Side-chain changes in an antibody Fv directed at a NifU domain-containing protein

The binder covers a largely helical surface of the NifU domain-containing protein from Salacisavirus pssm2, where a hydrophobic patch lies between acidic side chains and a pair of lysines. All structures and binding outcomes here are predictions from modelled interfaces, not measurements.

Target: MSDNQYEYLKRQHYLATHMELTEENVVRVLEELAPYVEADGGFLQFVEIEEETGYVKVRLGGACETCAMSAMTLKQGIEKKVMSEIPDCVGVVQVL

Starting Fv: VH: EVKLEESGGGLVQPGGSMKLSCAASGFTVGDVYLDWVRQSPEKGLEWVAEIRSKSRNSAIHYAESVKGRFTVSRDDSKSSVYLQMNSLRAEDTGIYYCSGFVFAYWGQGTLVTVSA VL: QVVLTQSPGIMSASPGEKVTITCSASSSVNLIYWFQQKPGTSPKLWIYSTSNLASGVPARFRGSGSGTSYSLTISRMEAEDAATYYCQQDDPTSTTFGGGTKLEIK

Predicted starting complex, target first:
């Protein structure tokens, strides 16, 4: 197996296991996380992808009387998951 | 409020079987992803398996160390995720947790002891 | 798939000492995460995306590395830093933790 064939197969496996940075794919990641936030009395919404930088913008309500987790802890977990599944995502920023 | 509560652990002989439960409240378990993680003094934290939400076709992935012996399932009507453990070995001994939101939420854990 | 190997498995440090804990990956990874765990508590996210400190983590902590070689460094050990530290990586189909490094105060 040549080095070019090895790199091609490695690239194909990567693409099969990771998602491209698109609104549809970001929303798919957030959908599995939002119910946890909502259960703690918050909300998590996709806003947009900042095209120039690759940052994903979200709206996260972090202040609730019964939250077990801080808004920053939730944001960090969201960022971790999005960047893990969508490697081209540079980071996640909270707006409003 | 998110609550995760594991149950079903205990003492079992090598080669035996055991089924663990993770009762969840505050959300619909089919709408989220959730992990099983175990912890032992010898190996520390060890990821065991994940189950993805229905929107991700309820995909299930296993650590190589348990593949073929452990099976994850989910029952939305009971708000629960299960871990069926077969062909248990001494190295499977540990505290088993269910965990959500990228290891932010944890249950109290349930102890599984596999003794010779 | 990816195996994370932490070194050392256990170590001691006196107050004020510099501490370095390493995490080696069996194949190249993009990002490493570090968790701190004290007895009787759940693990806490400590360093995310290789080098960013989680909320509330003291500035004496530093994460660094790339490819297959990563580290967590404490510039000056304090008693409250005694804990077990785990490195962790994700890919879409699996999660891997390192075996842990138990850091004790002398």

Numbering is sequential along each chain. Each mutant is made from, and compared with, the current lead, initially the starting Fv.

1. Heavy-chain Phe27 to Tyr and Val32 to His alter two CDR-H1 residues that rest on target Pro35 and Tyr36, with Phe27 also reaching Ala39. The pair greatly weakens predicted affinity and is dropped. No reliable pose emerges. Added polarity and bulk may suit this nonpolar spot poorly.

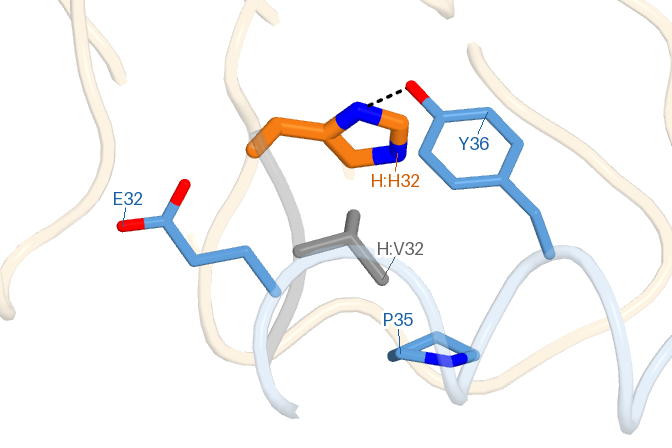
Heavy-chain Val32 to His near target Glu32, Pro35 and Tyr36, with the old side chain gray, the new one orange and target residues blue. Only one of the repeated predictions is pictured each time, with dashes for its possible hydrogen bonds; a bond that most other predictions lack is treated as absent in the text.

2. Heavy-chain Val32 to Gln is combined with heavy-chain Phe101 to Val. Phe101, in CDR-H3, sits among target Leu33, Tyr36, Val37, Leu74, Gly77 and Ile78. The mutant falls far short of the current lead in predicted binding. Its placement is uncertain, but valine probably cannot fill the space the ring occupies.

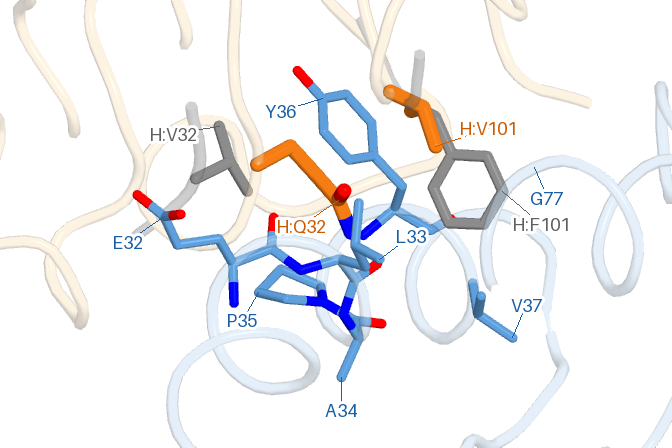
Heavy-chain Phe101 to Val and Val32 to Gln, overlaid on the lead's pose near target Leu33, Pro35, Tyr36 and Val37.

3. Heavy-chain Arg52 to Lys accompanies light-chain Ala54 to Met. Arg52 forms salt bridges with target Glu32 and Glu85, while Ala54 grazes Gln76. Predicted binding is much looser. Met54 packs against target Thr73 and Gln76, but Lys52 makes neither salt bridge and remains near the like-charged Lys81. Light-chain Gln88 also loses its hydrogen bond to target Lys80. Bridging both glutamates may require arginine's broad guanidinium group.

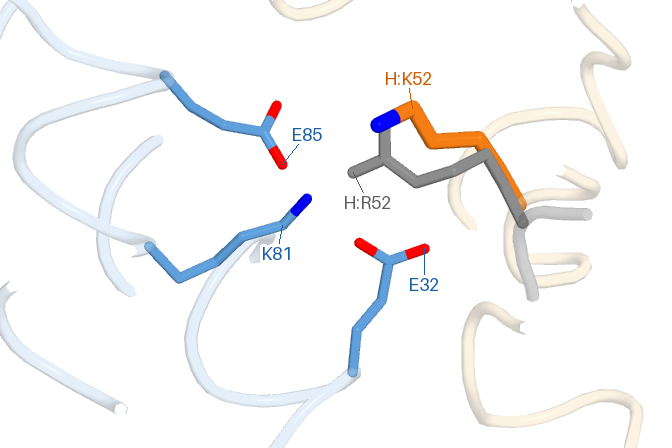
Heavy-chain Arg52 to Lys with target Glu32, Lys81 and Glu85.

4. Heavy-chain Val32 to Asn and light-chain Pro92 to Gln place amides at two packing positions. Val32 touches target Pro35 and Tyr36, and Pro92, in CDR-L3, touches Thr17 and His18. The changes strongly disfavor binding in the model. Without a dependable pose, lost nonpolar contact is only a plausible explanation.

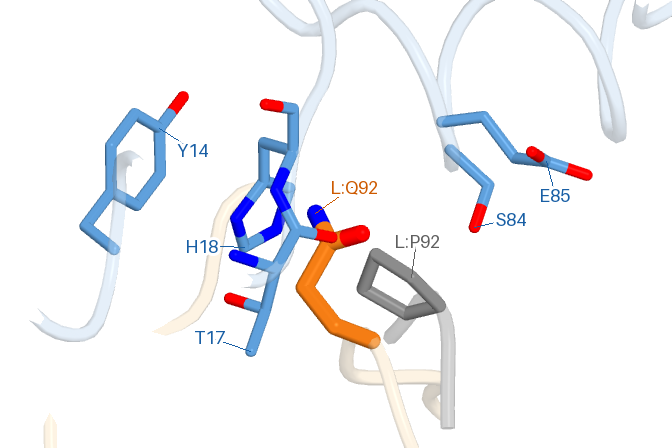
Light-chain Pro92 to Gln, overlaid on the lead's pose near target Thr17 and His18.

5. Heavy-chain Phe101 to Arg is made with light-chain Ser55 to Lys and Gln88 to Trp. The old residues contact the target's hydrophobic patch, Met72 and Lys80, respectively. Predicted association deteriorates sharply, and the complex cannot be placed with confidence. Burying a charge at position 101 is likely costly, though the other changes may contribute.

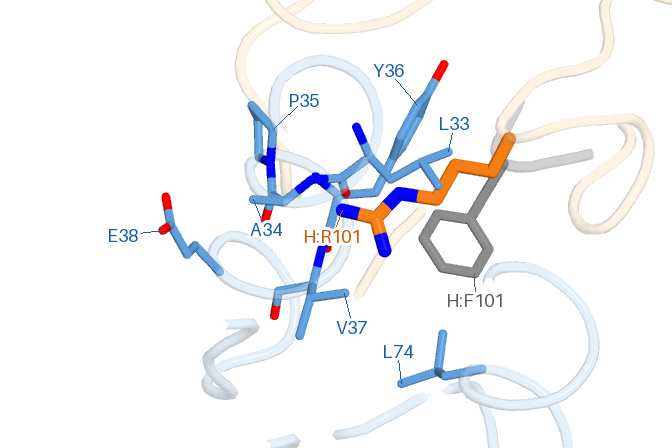
Heavy-chain Phe101 to Arg, overlaid on the lead's pose near target Leu33, Tyr36, Val37 and Leu74.

6. Heavy-chain Ser53 to Arg joins light-chain Ser55 to Ala and Asp90 to Met. Ser53 hydrogen-bonds to target Glu32, Ser55 touches Met72, and Asp90 pairs with Lys80. This set appears highly unfavorable for computed binding and yields no trustworthy pose. Arginine may not fit the serine's space, and methionine cannot form a salt bridge.

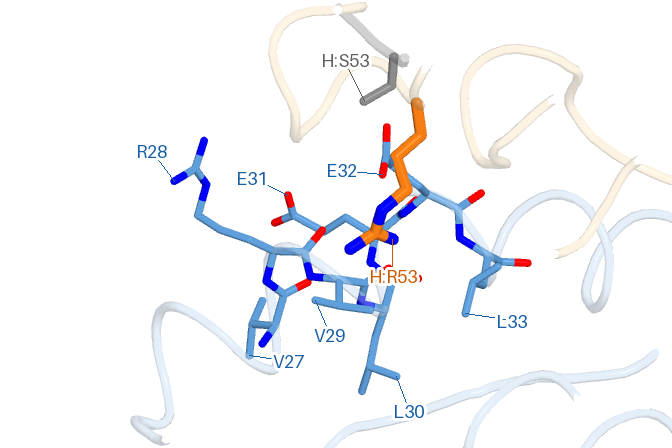
Heavy-chain Ser53 to Arg, overlaid on the lead's pose near target Arg28, Glu31 and Glu32.

7. Light-chain Leu31 to Tyr and Tyr48 to Asp replace residues lying against target Met83 and Gln76, respectively. Predicted affinity drops steeply, with no well-defined complex. Aspartate may be a poor substitute for the framework ring, removing packing surface and bringing negative charge near target Glu79.

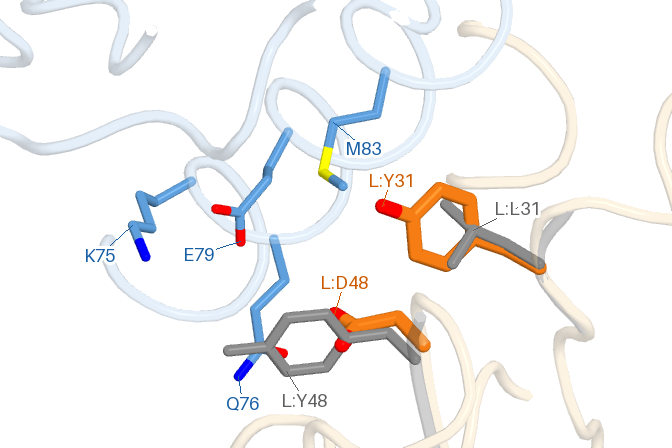
Light-chain Tyr48 to Asp and Leu31 to Tyr, overlaid on the lead's pose near target Gln76, Glu79 and Met83.

8. Heavy-chain Tyr105 to Ser is paired with light-chain Tyr33 to Arg. Tyr105 packs against target Tyr36, Asp40 and Met69 and hydrogen-bonds to Asp40, while Tyr33 lies against Lys80. The mutant is predicted to underperform the current lead. It adopts a different pose, with Ser105 on target Leu9 and Arg33 just reaching Ala16, suggesting that one or both rings help fix the original orientation.

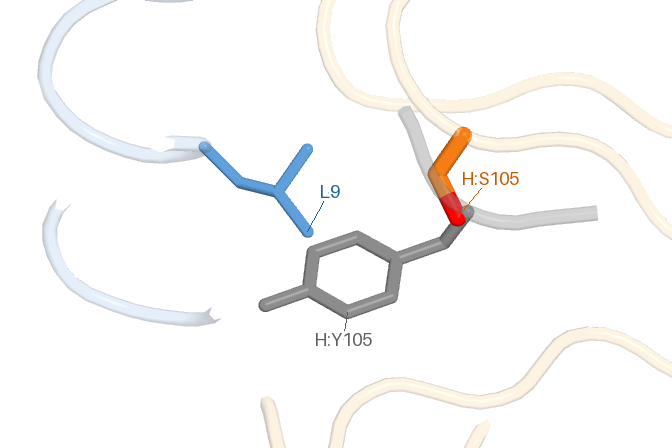
Heavy-chain Tyr105 to Ser near target Leu9, with the old binder overlaid on the new pose.

9. Heavy-chain Ser53 to Arg recurs, now with light-chain Tyr48 to Arg and Ser49 to Thr. Ser53 bonds to target Glu32, Tyr48 meets Gln76, and Ser49 brushes Met83. Binding is expected to be far looser, and the pose is unresolved. Crowding at position 53 or loss of the Tyr48 ring would each fit the earlier results.

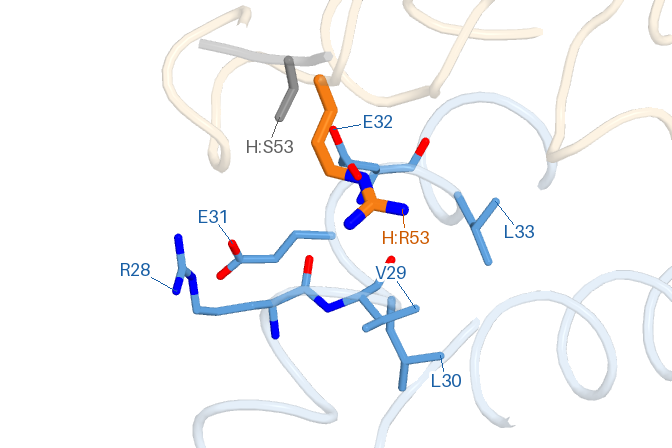
Heavy-chain Ser53 to Arg, overlaid on the lead's pose near target Arg28, Val29 and Glu32.

10. Light-chain Asn30 to Arg and Pro92 to Leu involve residues that skim target Pro87 and pack against Thr17 and His18, respectively. The pair favors predicted binding and becomes the current lead. Arg30 hydrogen-bonds to the target Met83 backbone and packs against Pro87, while Leu92 contacts Thr17 and Glu85. Light-chain Ser55 gains a backbone hydrogen bond with target Gln76. Longer side chains probably help span gaps at the rim, though their effects cannot be separated.

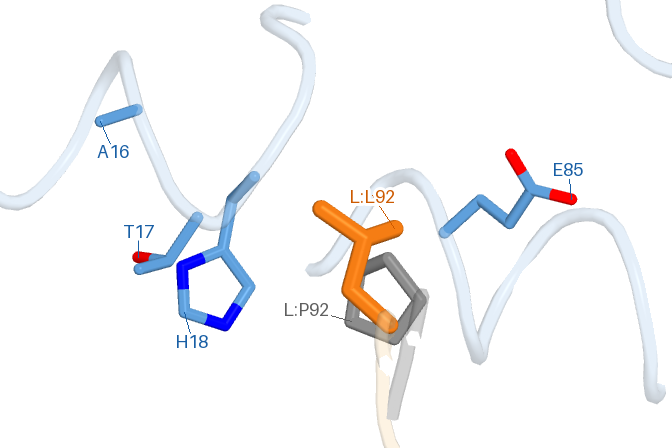
Light-chain Pro92 to Leu with target Thr17, His18 and Glu85.

11. Heavy-chain Tyr105 to Arg comes with light-chain Arg30 to Asn and Ser55 to His. Tyr105 engages target Tyr36, Asp40 and Met69, Arg30 holds Met83 and Pro87, and Ser55 meets Met72 and Gln76. Modelled association worsens greatly, leaving no credible pose. The starting Fv docks with Asn30, so the other changes seem likelier causes.

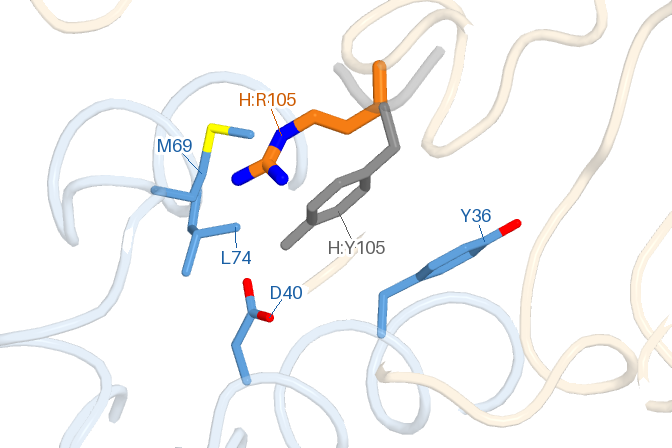
Heavy-chain Tyr105 to Arg, overlaid on the lead's pose near target Tyr36, Asp40 and Met69.

12. Heavy-chain Val32 to Gly and Arg52 to Leu replace the side chains that rest on target Pro35 and Tyr36 and bridge Glu32 and Glu85. Together they appear to disfavor predicted binding heavily. Gly32 only grazes target Glu32 and Pro35, Leu52 scarcely reaches Glu32 and Lys81, and light-chain Ser55 loses its contacts. Lost packing and charge pairing probably both matter.

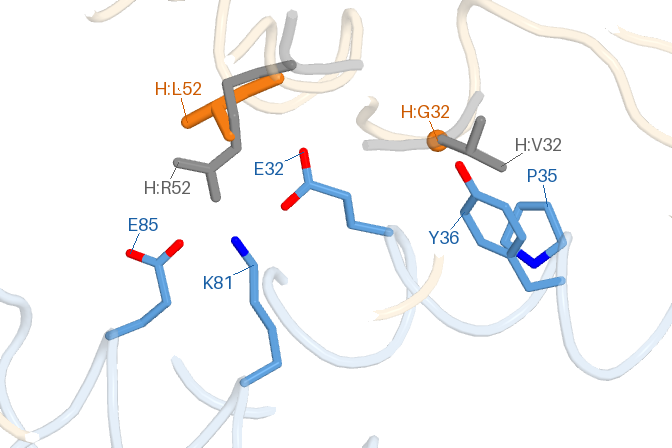
Heavy-chain Arg52 to Leu and Val32 to Gly with target Glu32, Pro35, Tyr36 and Glu85.

13. Heavy-chain Asp31 to Lys is combined with heavy-chain Val102 to Ala. Asp31 lightly touches target Glu31, Glu32 and Pro35, and Val102 packs against Lys80 and Lys81. Predicted affinity improves, and this mutant becomes the current lead. Lys31 keeps the same faint contacts, Ala102 lies against target Gly77 and Lys80, and light-chain Phe35 now reaches Lys80. The charge reversal may relieve repulsion from the glutamates, and alanine may let CDR-H3 settle closer.

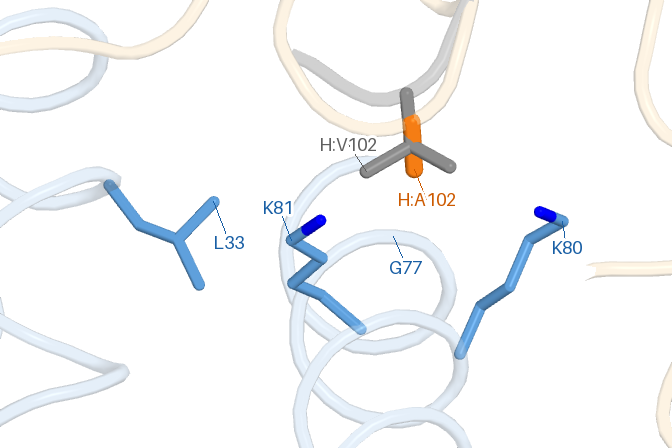
Heavy-chain Val102 to Ala with target Gly77, Lys80 and Lys81.

14. Heavy-chain Arg56 to Ala and Tyr105 to Asp replace a salt-bridge partner of target Glu32 and Glu85 and a hydrogen-bond partner of Asp40. The mutant trails the current lead widely in predicted binding and has no reliable pose. Both changes make the binder more negative opposite acidic residues, which is probably unfavorable.

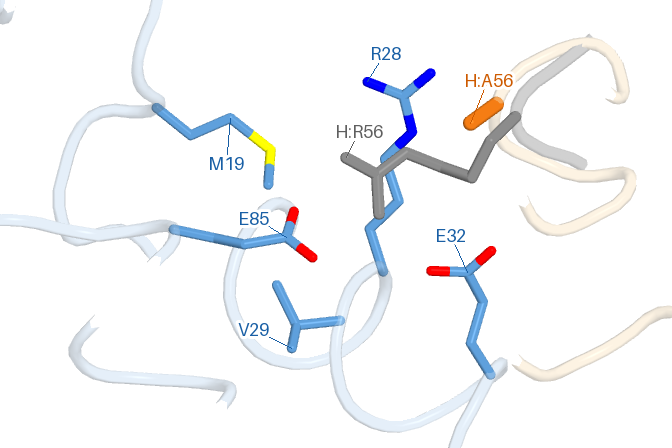
Heavy-chain Arg56 to Ala, overlaid on the lead's pose near target Arg28, Glu32 and Glu85.

15. Heavy-chain Tyr33 to Glu and Ala104 to Ile join light-chain Ala54 to Met. Tyr33 packs against target Glu32, Leu33 and Lys81, Ala104 touches Met69, and Ala54 skims Gln76. Predicted binding is tighter, and all three changes are carried forward. Glu33 keeps a backbone hydrogen bond with target Tyr36 and forms a salt bridge with Lys81, despite lying near Glu32. Ile104 packs against target Met69, and Met54 against Gln76. Charge pairing and fuller packing may outweigh that repulsion and a few lost contacts. Met54's presence here points to Lys52 as the likelier liability in mutant 3.

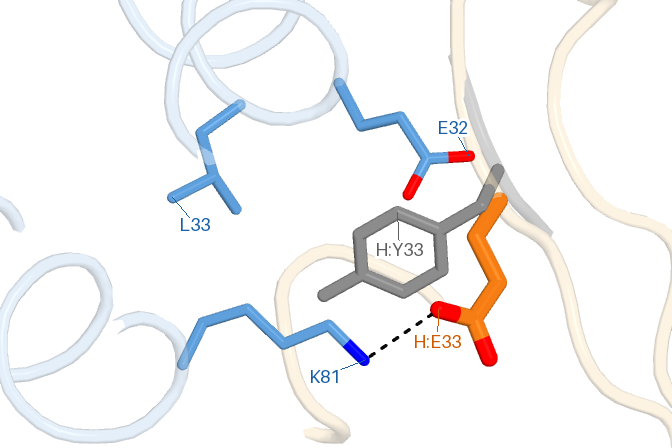
Heavy-chain Tyr33 to Glu with target Glu32, Leu33 and Lys81.

16. Heavy-chain Val32 to Lys and Glu33 to Asn alter neighbors that pack against target Pro35 and Tyr36 and pair with Lys81. The changes strongly disfavor modelled binding, and the docking is uncertain. Lysine probably suits the nonpolar site poorly, and asparagine cannot keep the salt bridge.

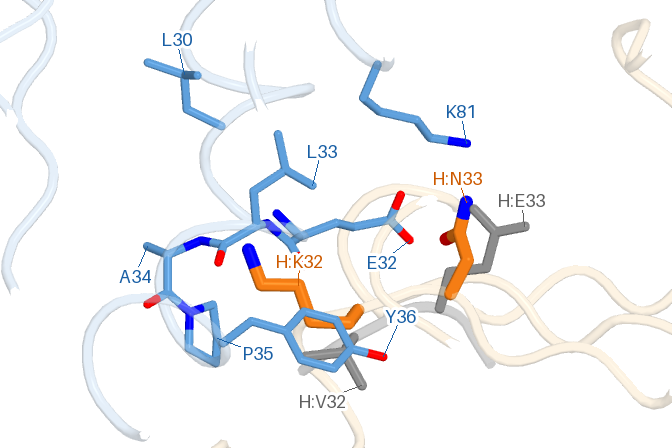
Heavy-chain Glu33 to Asn and Val32 to Lys, overlaid on the lead's pose near target Pro35, Tyr36 and Lys81.

Mutant 15 is the best design overall, with a confidently modelled interface and much stronger predicted binding than the starting Fv. It carries heavy-chain Lys31, Glu33, Ala102 and Ile104, and light-chain Arg30, Met54 and Leu92.

Final Fv: VH: EVKLEESGGGLVQPGGSMKLSCAASGFTVGKVELDWVRQSPEKGLEWVAEIRSKSRNSAIHYAESVKGRFTVSRDDSKSSVYLQMNSLRAEDTGIYYCSGFAFIYWGQGTLVTVSA VL: QVVLTQSPGIMSASPGEKVTITCSASSSVRLIYWFQQKPGTSPKLWIYSTSNLMSGVPARFRGSGSGTSYSLTISRMEAEDAATYYCQQDDLTSTTFGGGTKLEIK

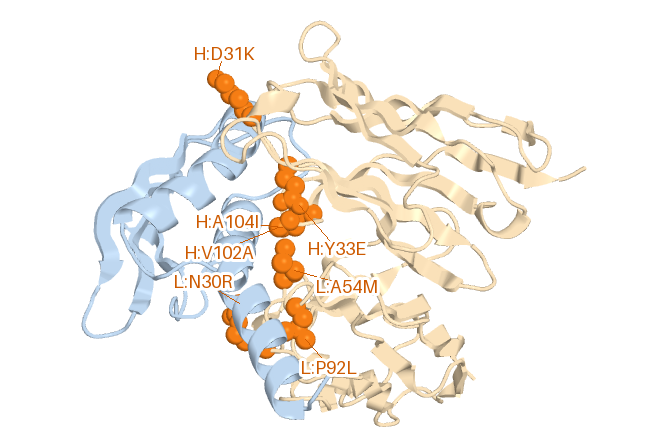
The final complex, with the target pale blue, the binder pale orange and side chains that differ from the start as orange spheres.

Because no change is tested alone, preferences at single positions are inferences. The predictions favor a nonpolar center: heavy-chain Phe101 in the patch around target Leu33, Val37, Leu74 and Ile78, heavy-chain Phe27 and Val32 on Pro35 and Tyr36, and heavy-chain Tyr105 bonded to Asp40. Around it they favor matched charges, with heavy-chain Arg52 and Arg56 facing target Glu32 and Glu85, heavy-chain Lys31 near the acidic edge, and heavy-chain Glu33 facing Lys81. Small residues suit heavy-chain positions 53 and 102, and light-chain Tyr33 and Tyr48 offer rings to target Lys80. Longer side chains appear useful at the rim, at heavy-chain position 104 and light-chain positions 30, 54 and 92. The predictions argue against polar residues or glycine at heavy-chain position 32, arginine at heavy-chain position 53, and replacing the interface rings at heavy-chain positions 101 and 105 or either CDR-H2 arginine.